The binder covers a mixed patch on an IPExxxVDY family protein from Spirosomataceae. Much of this surface is made of loops, with aromatic and aliphatic side chains lying among asparagines, histidines and several acidic residues. The binder itself is a helical miniprotein of 71 residues.

Target sequence: MILDYLPEINNFGEKLIRLYDFDSKQAMAFAKVLKKVVIEDLQVLDLSTLDFIEKKNCNLILRLSYEDEGIRTNNEETFYCDLTLDSFVKMLELIRPFCTKETRSHQHLYDIDTPIDFLFSPLGTWDMEF

Starting binder: MMTKEEFKEKLRKMAEYYEGDPEFKERAIAIHIRFFEENGDFDEEEFKEKYKDDPEARKAGKMYSIFELMQ

Here is the predicted structure of the unmutated complex.
Amino acid sequence: MILDYLPEINNFGEKLIRLYDFDSKQAMAFAKVLKKVVIEDLQVLDLSTLDFIEKKNCNLILRLSYEDEGIRTNNEETFYCDLTLDSFVKMLELIRPFCTKETRSHQHLYDIDTPIDFLFSPLGTWDMEF
Amino acid sequence: MMTKEEFKEKLRKMAEYYEGDPEFKERAIAIHIRFFEENGDFDEEEFKEKYKDDPEARKAGKMYSIFELMQ
């Protein structure tokens, strides 16, 4: 599972954080940690602590918040995903299909109108010919 | 100079790459086709400016941008 940041997906200031190139086992591993750490234990999840995640160019930190803020950053190196508990529960529900079957589709892990989207993309879904 | 039929086919491929609500996907396709019909072509900058105050159309536009990036 690879974590990266795409700062310029178009000319409109739209940006992307991806978790990609994963199989169902890695999707399950992420789902279990999300459920245990954030949803059950109400703790901060720093993705750099997860040995199955390879960081390309950024780090992502999941935090509980009173409001759905989405992914934000001050430096474009460390990103904070600030969501309500309900939104993290919904995120877990969106991940579950990837844990039990092979999928060739992408999924947005939240539906918040912000400049930075959070994309979940299984192995073999990106054309690497840029 | 893409034809309306070529644009429709591109939008169908776009919808295949996303997990999500089938009804939203159909509305997203319809919004893009309506824009194409009203303007005679499709320009992503003009689309996003026209629909900047419409949350659903903004979501549809992001879906298109991500699909373009995946090509």

All structures here are predicted, and every verdict on binding is computed from them rather than measured. Each design alters the template, meaning the best binder so far. Substituted residues always belong to the binder, and the partners they touch belong to the target.

## Design 1: Tyr18Leu and Lys62Tyr

The binder's Tyr18, in a loop, rests against target His106 and His108. Lys62, on helix 4, touches Glu14, forms salt bridges with Asp113 and Asp117, and hydrogen-bonds to the Thr114 backbone.

This design is a poorer predicted binder than the start and is set aside. It cannot be placed reliably on the target. Removing a positive charge from an acidic patch is a plausible cost, but so is losing the ring at position 18.

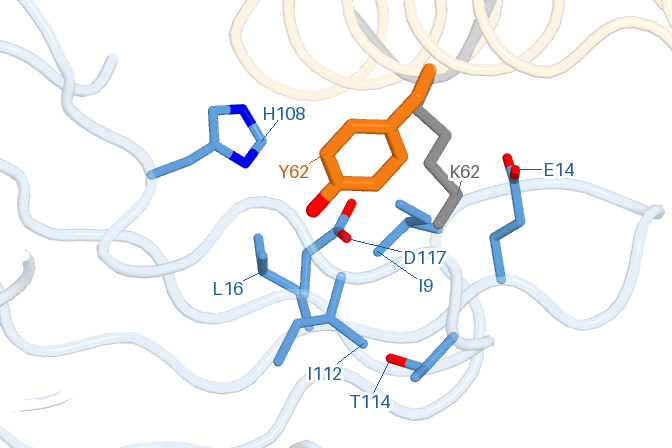
Lys62Tyr, laid onto the earlier pose near target Glu14, Thr114 and Asp117, with the old side chain gray, the new one orange and target residues blue. These views use one predicted model apiece and draw its polar contacts as dashes; some don't hold up in repeat predictions, and the text doesn't count them.

## Design 2: Tyr17Phe and Lys48Leu

Tyr17, on helix 1, shares a backbone hydrogen bond with target His106. Lys48, on helix 3, leans on Phe12 and pairs with the charge of Glu14.

The design is predicted to bind better and becomes the template. Phe17 keeps the backbone bond and also presses against His106, while Leu48 meets Asn10 and Phe12. The binder's Lys62 takes over the salt bridge to Glu14. Leucine probably suits the aromatic surface of Phe12, although either substitution could supply the gain.

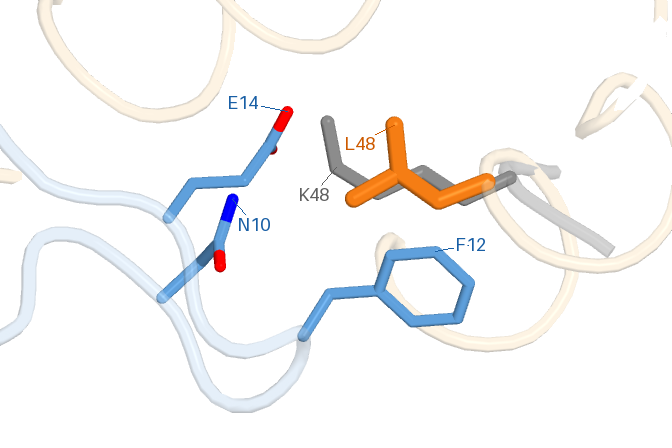
Lys48Leu beside target Asn10, Phe12 and Glu14.

## Design 3: Leu11Ile, Glu19Arg, Glu68Lys and Met70His

Loop residue Glu19 touches target Gln107 and hydrogen-bonds to Ser105 and, backbone to backbone, His106. Met70, just past helix 4, lies against Trp126. Leu11 (helix 1) and Glu68 (helix 4) have no consistent target partner.

The result is a better predicted binder, and all four substitutions carry forward. Arg19 retains those contacts and reaches Phe98. His70 nestles against His106, Trp126 and Phe130, hydrogen-bonding to His106 and the Met128 backbone. Ile11 and Lys68 remain unengaged, making positions 19 and 70 the likelier contributors.

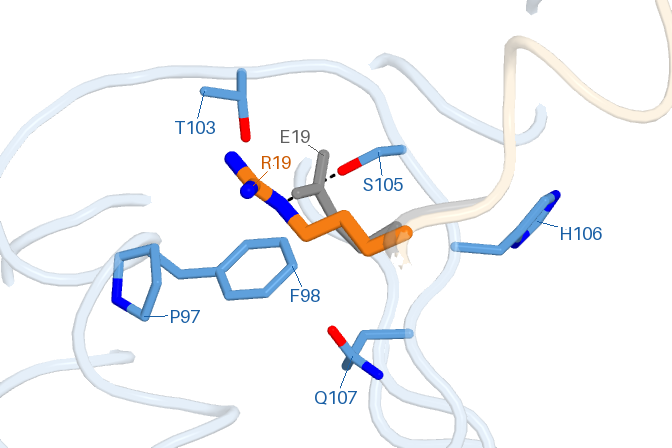
Glu19Arg among target Phe98, Ser105, His106 and Gln107.

## Design 4: Arg19Glu and Leu48Glu

In the template, Arg19 spans target Phe98 and the loop from Ser105 to Gln107, while Leu48 covers Asn10 and Phe12.

With glutamate at both positions, the design is predicted to bind far worse, so the template stands. Glu19 keeps the same partners, but Glu48 touches only Phe12. Putting a carboxylate where lysine once paired with Glu14 may cause repulsion, and both substitutions make the binder more negative against an acidic target.

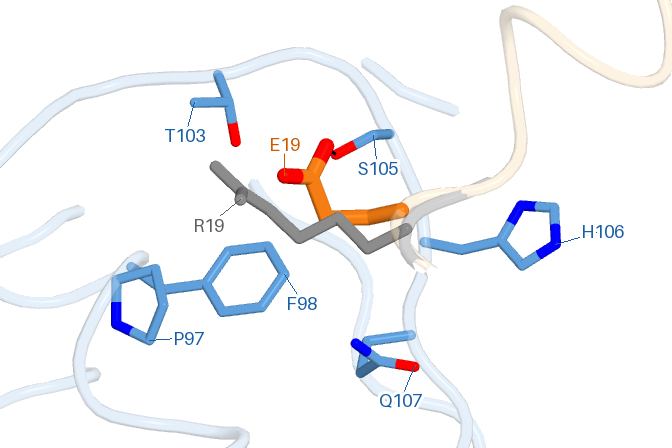
Arg19Glu with target Phe98 and the loop from Ser105 to Gln107.

## Design 5: Arg19Glu and His70Met

Both positions return to their starting residues. Arg19 lies against target Phe98 and Gln107, and His70 links His106 with Trp126, Met128 and Phe130.

The reversal gives a far poorer predicted binder and is dropped. Glu19 no longer reaches Phe98. Met70 still touches His106 and Trp126 but gives up Phe130 and the hydrogen bonds. This supports the idea that Arg19, His70 or both drive the gain in design 3.

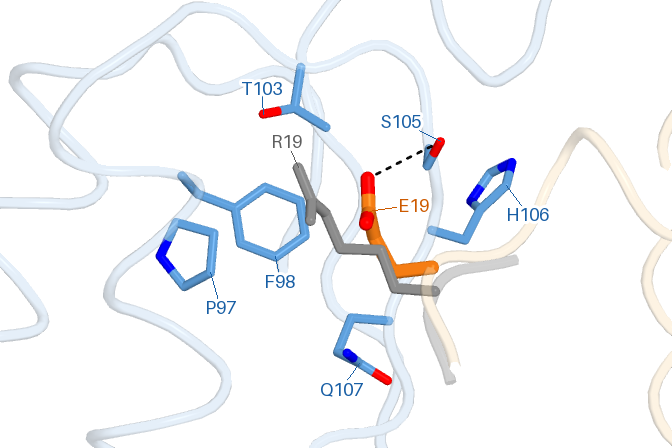
Arg19Glu near target Pro97, Phe98, Ser105 and His106.

## Design 6: Phe17Gln and Glu49Leu

Besides its backbone bond to target His106, Phe17 contacts Met128 and Phe130 in this template. Glu49, on helix 3, sits against Phe12.

This pair is predicted to bind much worse and is not kept. No dependable binding arrangement emerges, so the new contacts are unknown. A polar glutamine may be a poor replacement for a ring among hydrophobic neighbors, though Leu49 could share the blame.

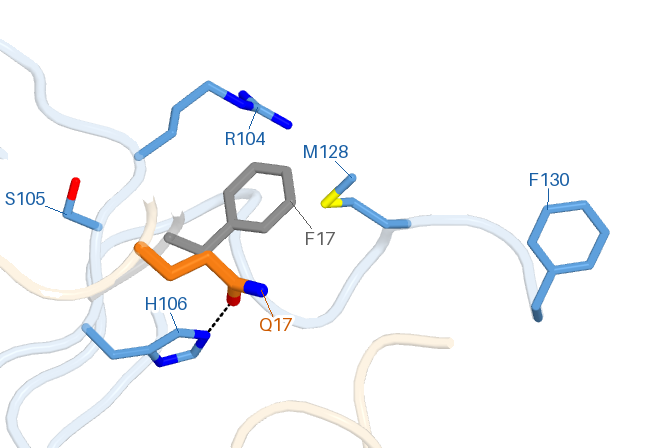
Phe17Gln beside target His106, Met128 and Phe130.

## Design 7: Glu45Phe and Leu48Ser

Both substitutions fall on helix 3, where Glu45 hydrogen-bonds to target Asn11 and Leu48 rests on Asn10 and Phe12.

A much poorer predicted binder results, leaving the template unchanged. Phe45 touches Asn11 without the hydrogen bond, and Ser48 keeps only Phe12. The pair seems to mismatch this loop twice, offering a hydrophobic ring to an amide and a small polar group to an aromatic ring.

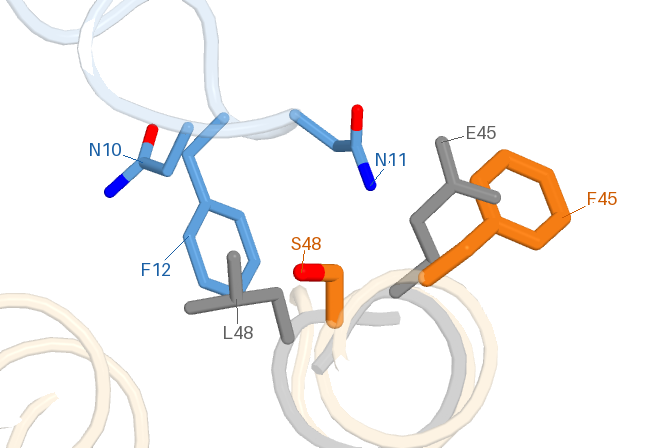
Leu48Ser and Glu45Phe facing target Asn10, Asn11 and Phe12.

## Design 8: Phe17Tyr and His70Asn

Phe17 and His70 share target partners in His106, Met128 and Phe130, and His70 also meets Trp126.

The design is predicted to bind far worse and is discarded. Tyr17 keeps its backbone bond but contacts Arg104 instead of Met128 and Phe130. Asn70 touches Trp126 and hydrogen-bonds to His106 and the Thr125 backbone. Neither now reaches Phe130, which suggests that hydrogen bonds alone cannot replace the lost packing.

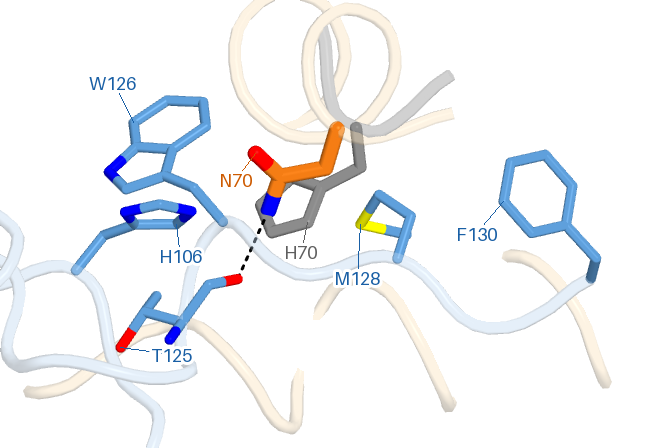
His70Asn among target His106, Thr125, Trp126, Met128 and Phe130.

## Design 9: Leu48Ala and Ile66Leu

Leu48 covers target Asn10 and Phe12. Ile66, on helix 4, fits against a hydrophobic cluster of Leu16, Leu119 and Trp126.

This is a far poorer predicted binder, with no trustworthy placement on the target, and the template stays. Alanine may be too short to cover Phe12. Leucine matches isoleucine in size but branches farther from the backbone, which could spoil the fit at position 66.

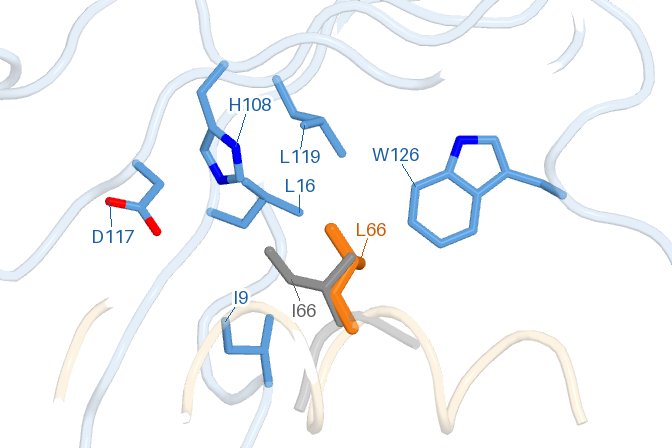
Ile66Leu with target Ile9, Leu16, Leu119 and Trp126.

## Design 10: Arg19Leu and Arg58Tyr

Arg19 touches target Phe98 and Gln107 and hydrogen-bonds to Ser105 and His106. Arg58, on helix 4, forms a salt bridge with Asp113.

Predicted to bind worse, this design goes no further. Leu19 keeps the same neighbors but loses the hydrogen bond to Ser105. Tyr58 trades the salt bridge for packing and a hydrogen bond with Glu14. Each substitution removes a positive charge, probably reducing attraction to the acidic target.

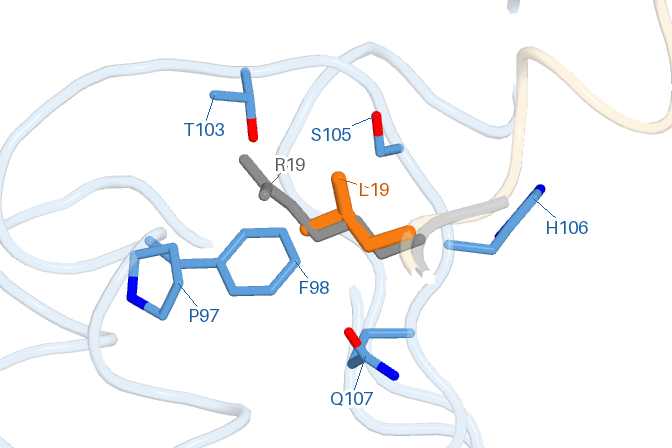
Arg19Leu next to target Phe98, Ser105 and Gln107.

## Design 11: Arg19Lys and Phe67Tyr

Arg19 lies along target Phe98 and the His106 loop, while Phe67, on helix 4, meets Phe130.

Although both substitutions are conservative, the design is predicted to bind much worse and is left behind. Its position on the target is uncertain, so contacts offer no explanation. Lysine keeps the charge but lacks arginine's flat guanidinium group, and tyrosine adds a hydroxyl to a hydrophobic contact. Either might matter.

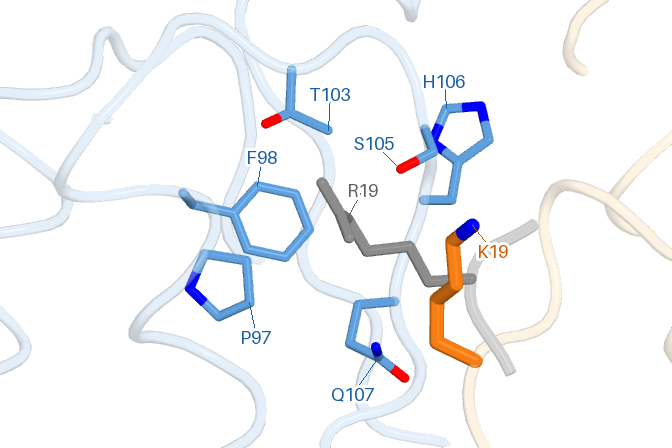
Arg19Lys near target Pro97, Phe98 and His106.

## Design 12: Ala28Val and Arg34Lys

Ala28 and Arg34 both sit on helix 2, and neither makes lasting contact with the target.

The pair yields a better predicted binder, which becomes the template. Val28 and Lys34 do not engage the target either, so contacts leave the gain unexplained. A subtle effect on the binder's own fold is possible.

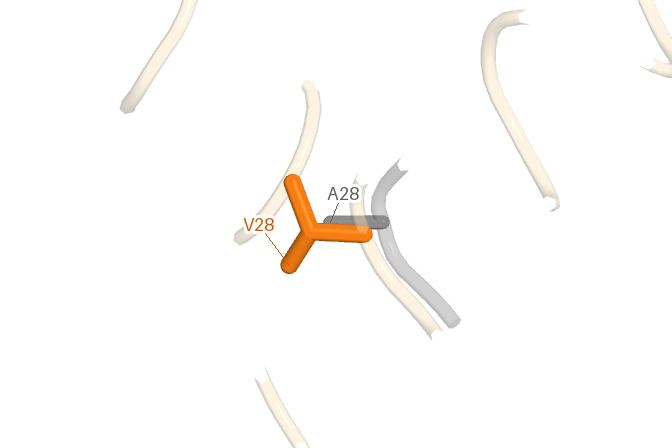
Ala28Val, with no target residue close enough to draw.

## Design 13: Arg19Tyr and Lys59Arg

Arg19 now rests on target Pro97 and Phe98, still sharing a backbone bond with His106. Lys59, on helix 4, makes a salt bridge to Asp111.

This design is predicted to bind far worse, and neither substitution is retained. Arg59 preserves the salt bridge, but Tyr19 exchanges all the old contacts for His108. Elsewhere, the binder's Leu48 and Ser65 lose packing against target Asn10. The disruption at position 19 looks the likelier cause.

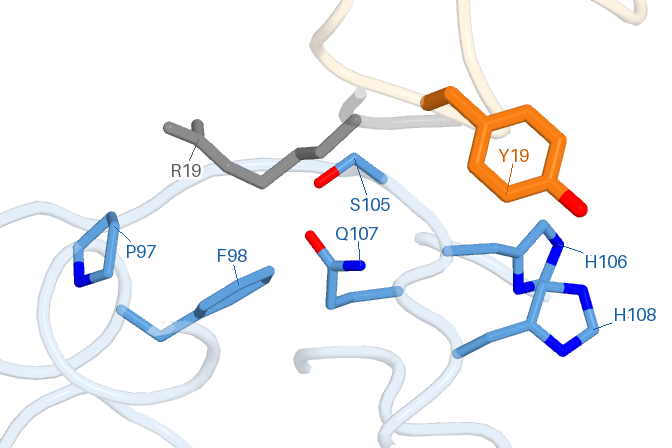
Arg19Tyr among target Pro97, Phe98, His106 and His108.

## Design 14: Lys25Leu and Asp43Ser

Lys25 is on helix 2 and Asp43 is in the loop before helix 3. Neither has a regular partner on the target.

The design is a better predicted binder and takes over as the template. Leu25 and Ser43 also lack regular partners, so any benefit is presumably indirect.

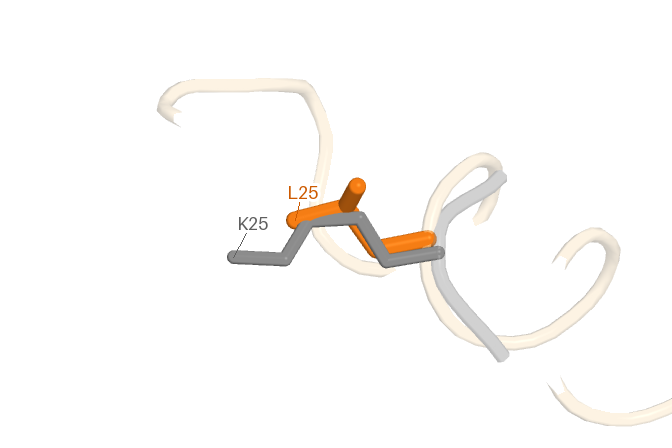
Lys25Leu, too far from the target for any of its residues to appear.

## Design 15: Arg58Gln and Gln71Trp

Arg58 pairs with target Asp113, while Gln71, the binder's last residue, has no persistent contact.

The outcome is a much poorer predicted binder, and the template holds. Neither new residue settles against the target. The binder's Lys10 and Lys13 also leave target Phe130, as its Met14 and Phe17 move in. Losing the Asp113 salt bridge is a plausible cause, echoing design 10, though both designs carry a second substitution.

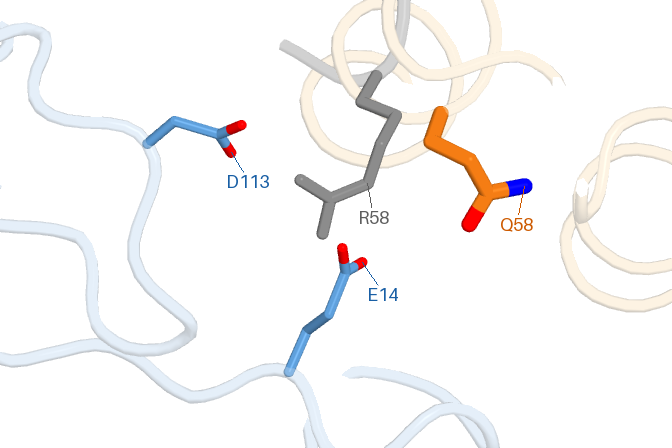
Arg58Gln beside target Glu14 and Asp113.

## Design 16: Glu45Asp and Leu69Met

In this template Glu45 touches target Phe12. Leu69, at the end of helix 4, lies against Ile9 and Trp126.

The design is predicted to bind better, and both substitutions are kept. The old contacts survive, while Asp45 adds packing and a hydrogen bond with Asn11 and Met69 extends to Leu6. The shorter acid may fit the asparagine loop more neatly, and the longer, flexible methionine may cover more hydrophobic surface.

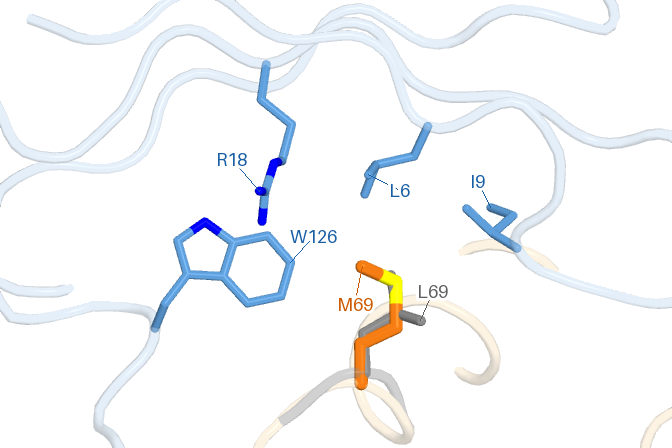
Leu69Met with target Leu6, Ile9, Arg18 and Trp126.

## Design 17: Phe17Leu and Ser65His

Phe17 contacts target Met128 and bonds to the His106 backbone. Ser65, on helix 4, touches Ile9 and hydrogen-bonds to Asn10.

This combination is a far poorer predicted binder and is not adopted. Leu17 keeps its contacts and adds packing with His106 and Phe130. His65 hydrogen-bonds to the Ile9 backbone instead of Asn10. Among other losses, the binder's Ile66 leaves target Leu16 and its Arg58 loses a salt bridge to Glu14. The bulkier histidine may displace helix 4, but the contacts do not settle the cause.

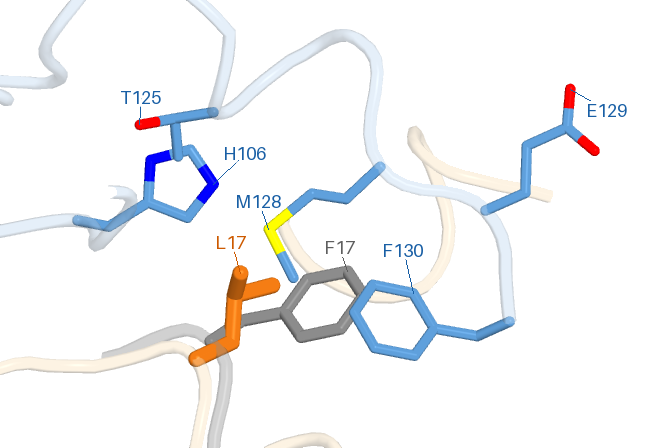
Phe17Leu near target His106, Met128 and Phe130.

## The resulting binder

Design 16 is the best overall and is predicted to bind far better than the start. It carries Leu11Ile, Tyr17Phe, Glu19Arg, Lys25Leu, Ala28Val, Arg34Lys, Asp43Ser, Glu45Asp, Lys48Leu, Glu68Lys, Leu69Met and Met70His.

Final sequence: MMTKEEFKEKIRKMAEFYRGDPEFLERVIAIHIKFFEENGDFSEDEFLEKYKDDPEARKAGKMYSIFKMHQ

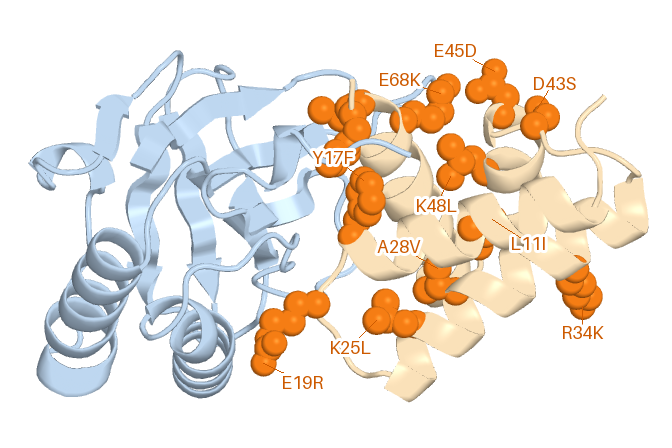
The final complex, with the target pale blue, the binder pale orange and side chains that differ from the start as orange spheres.

## What this target wants

Because the substitutions come in groups, preferences at single positions are inferences. Along binder helix 4, the predictions favor positive charges, Arg58 and Lys62, facing target Glu14, Asp113 and Asp117. A small polar Ser65 then meets Asn10, and hydrophobic Ile66, Phe67 and Met69 cover the surface around target Ile9, Leu16, Trp126 and Phe130. Just beyond, the binder's His70 combines ring packing with hydrogen bonding.

Elsewhere on the binder, they favor aromatic Phe17 and Tyr18 followed by Arg19, a stretch that holds the backbone of target His106. On helix 3, they favor a short acid at 45 for target Asn11 and leucine at 48 for Phe12.

The predictions argue against removing the charges at 58 and 62, placing small or charged residues at 48, adding bulk at 65, or replacing Phe17, Arg19 or His70, even with similar residues.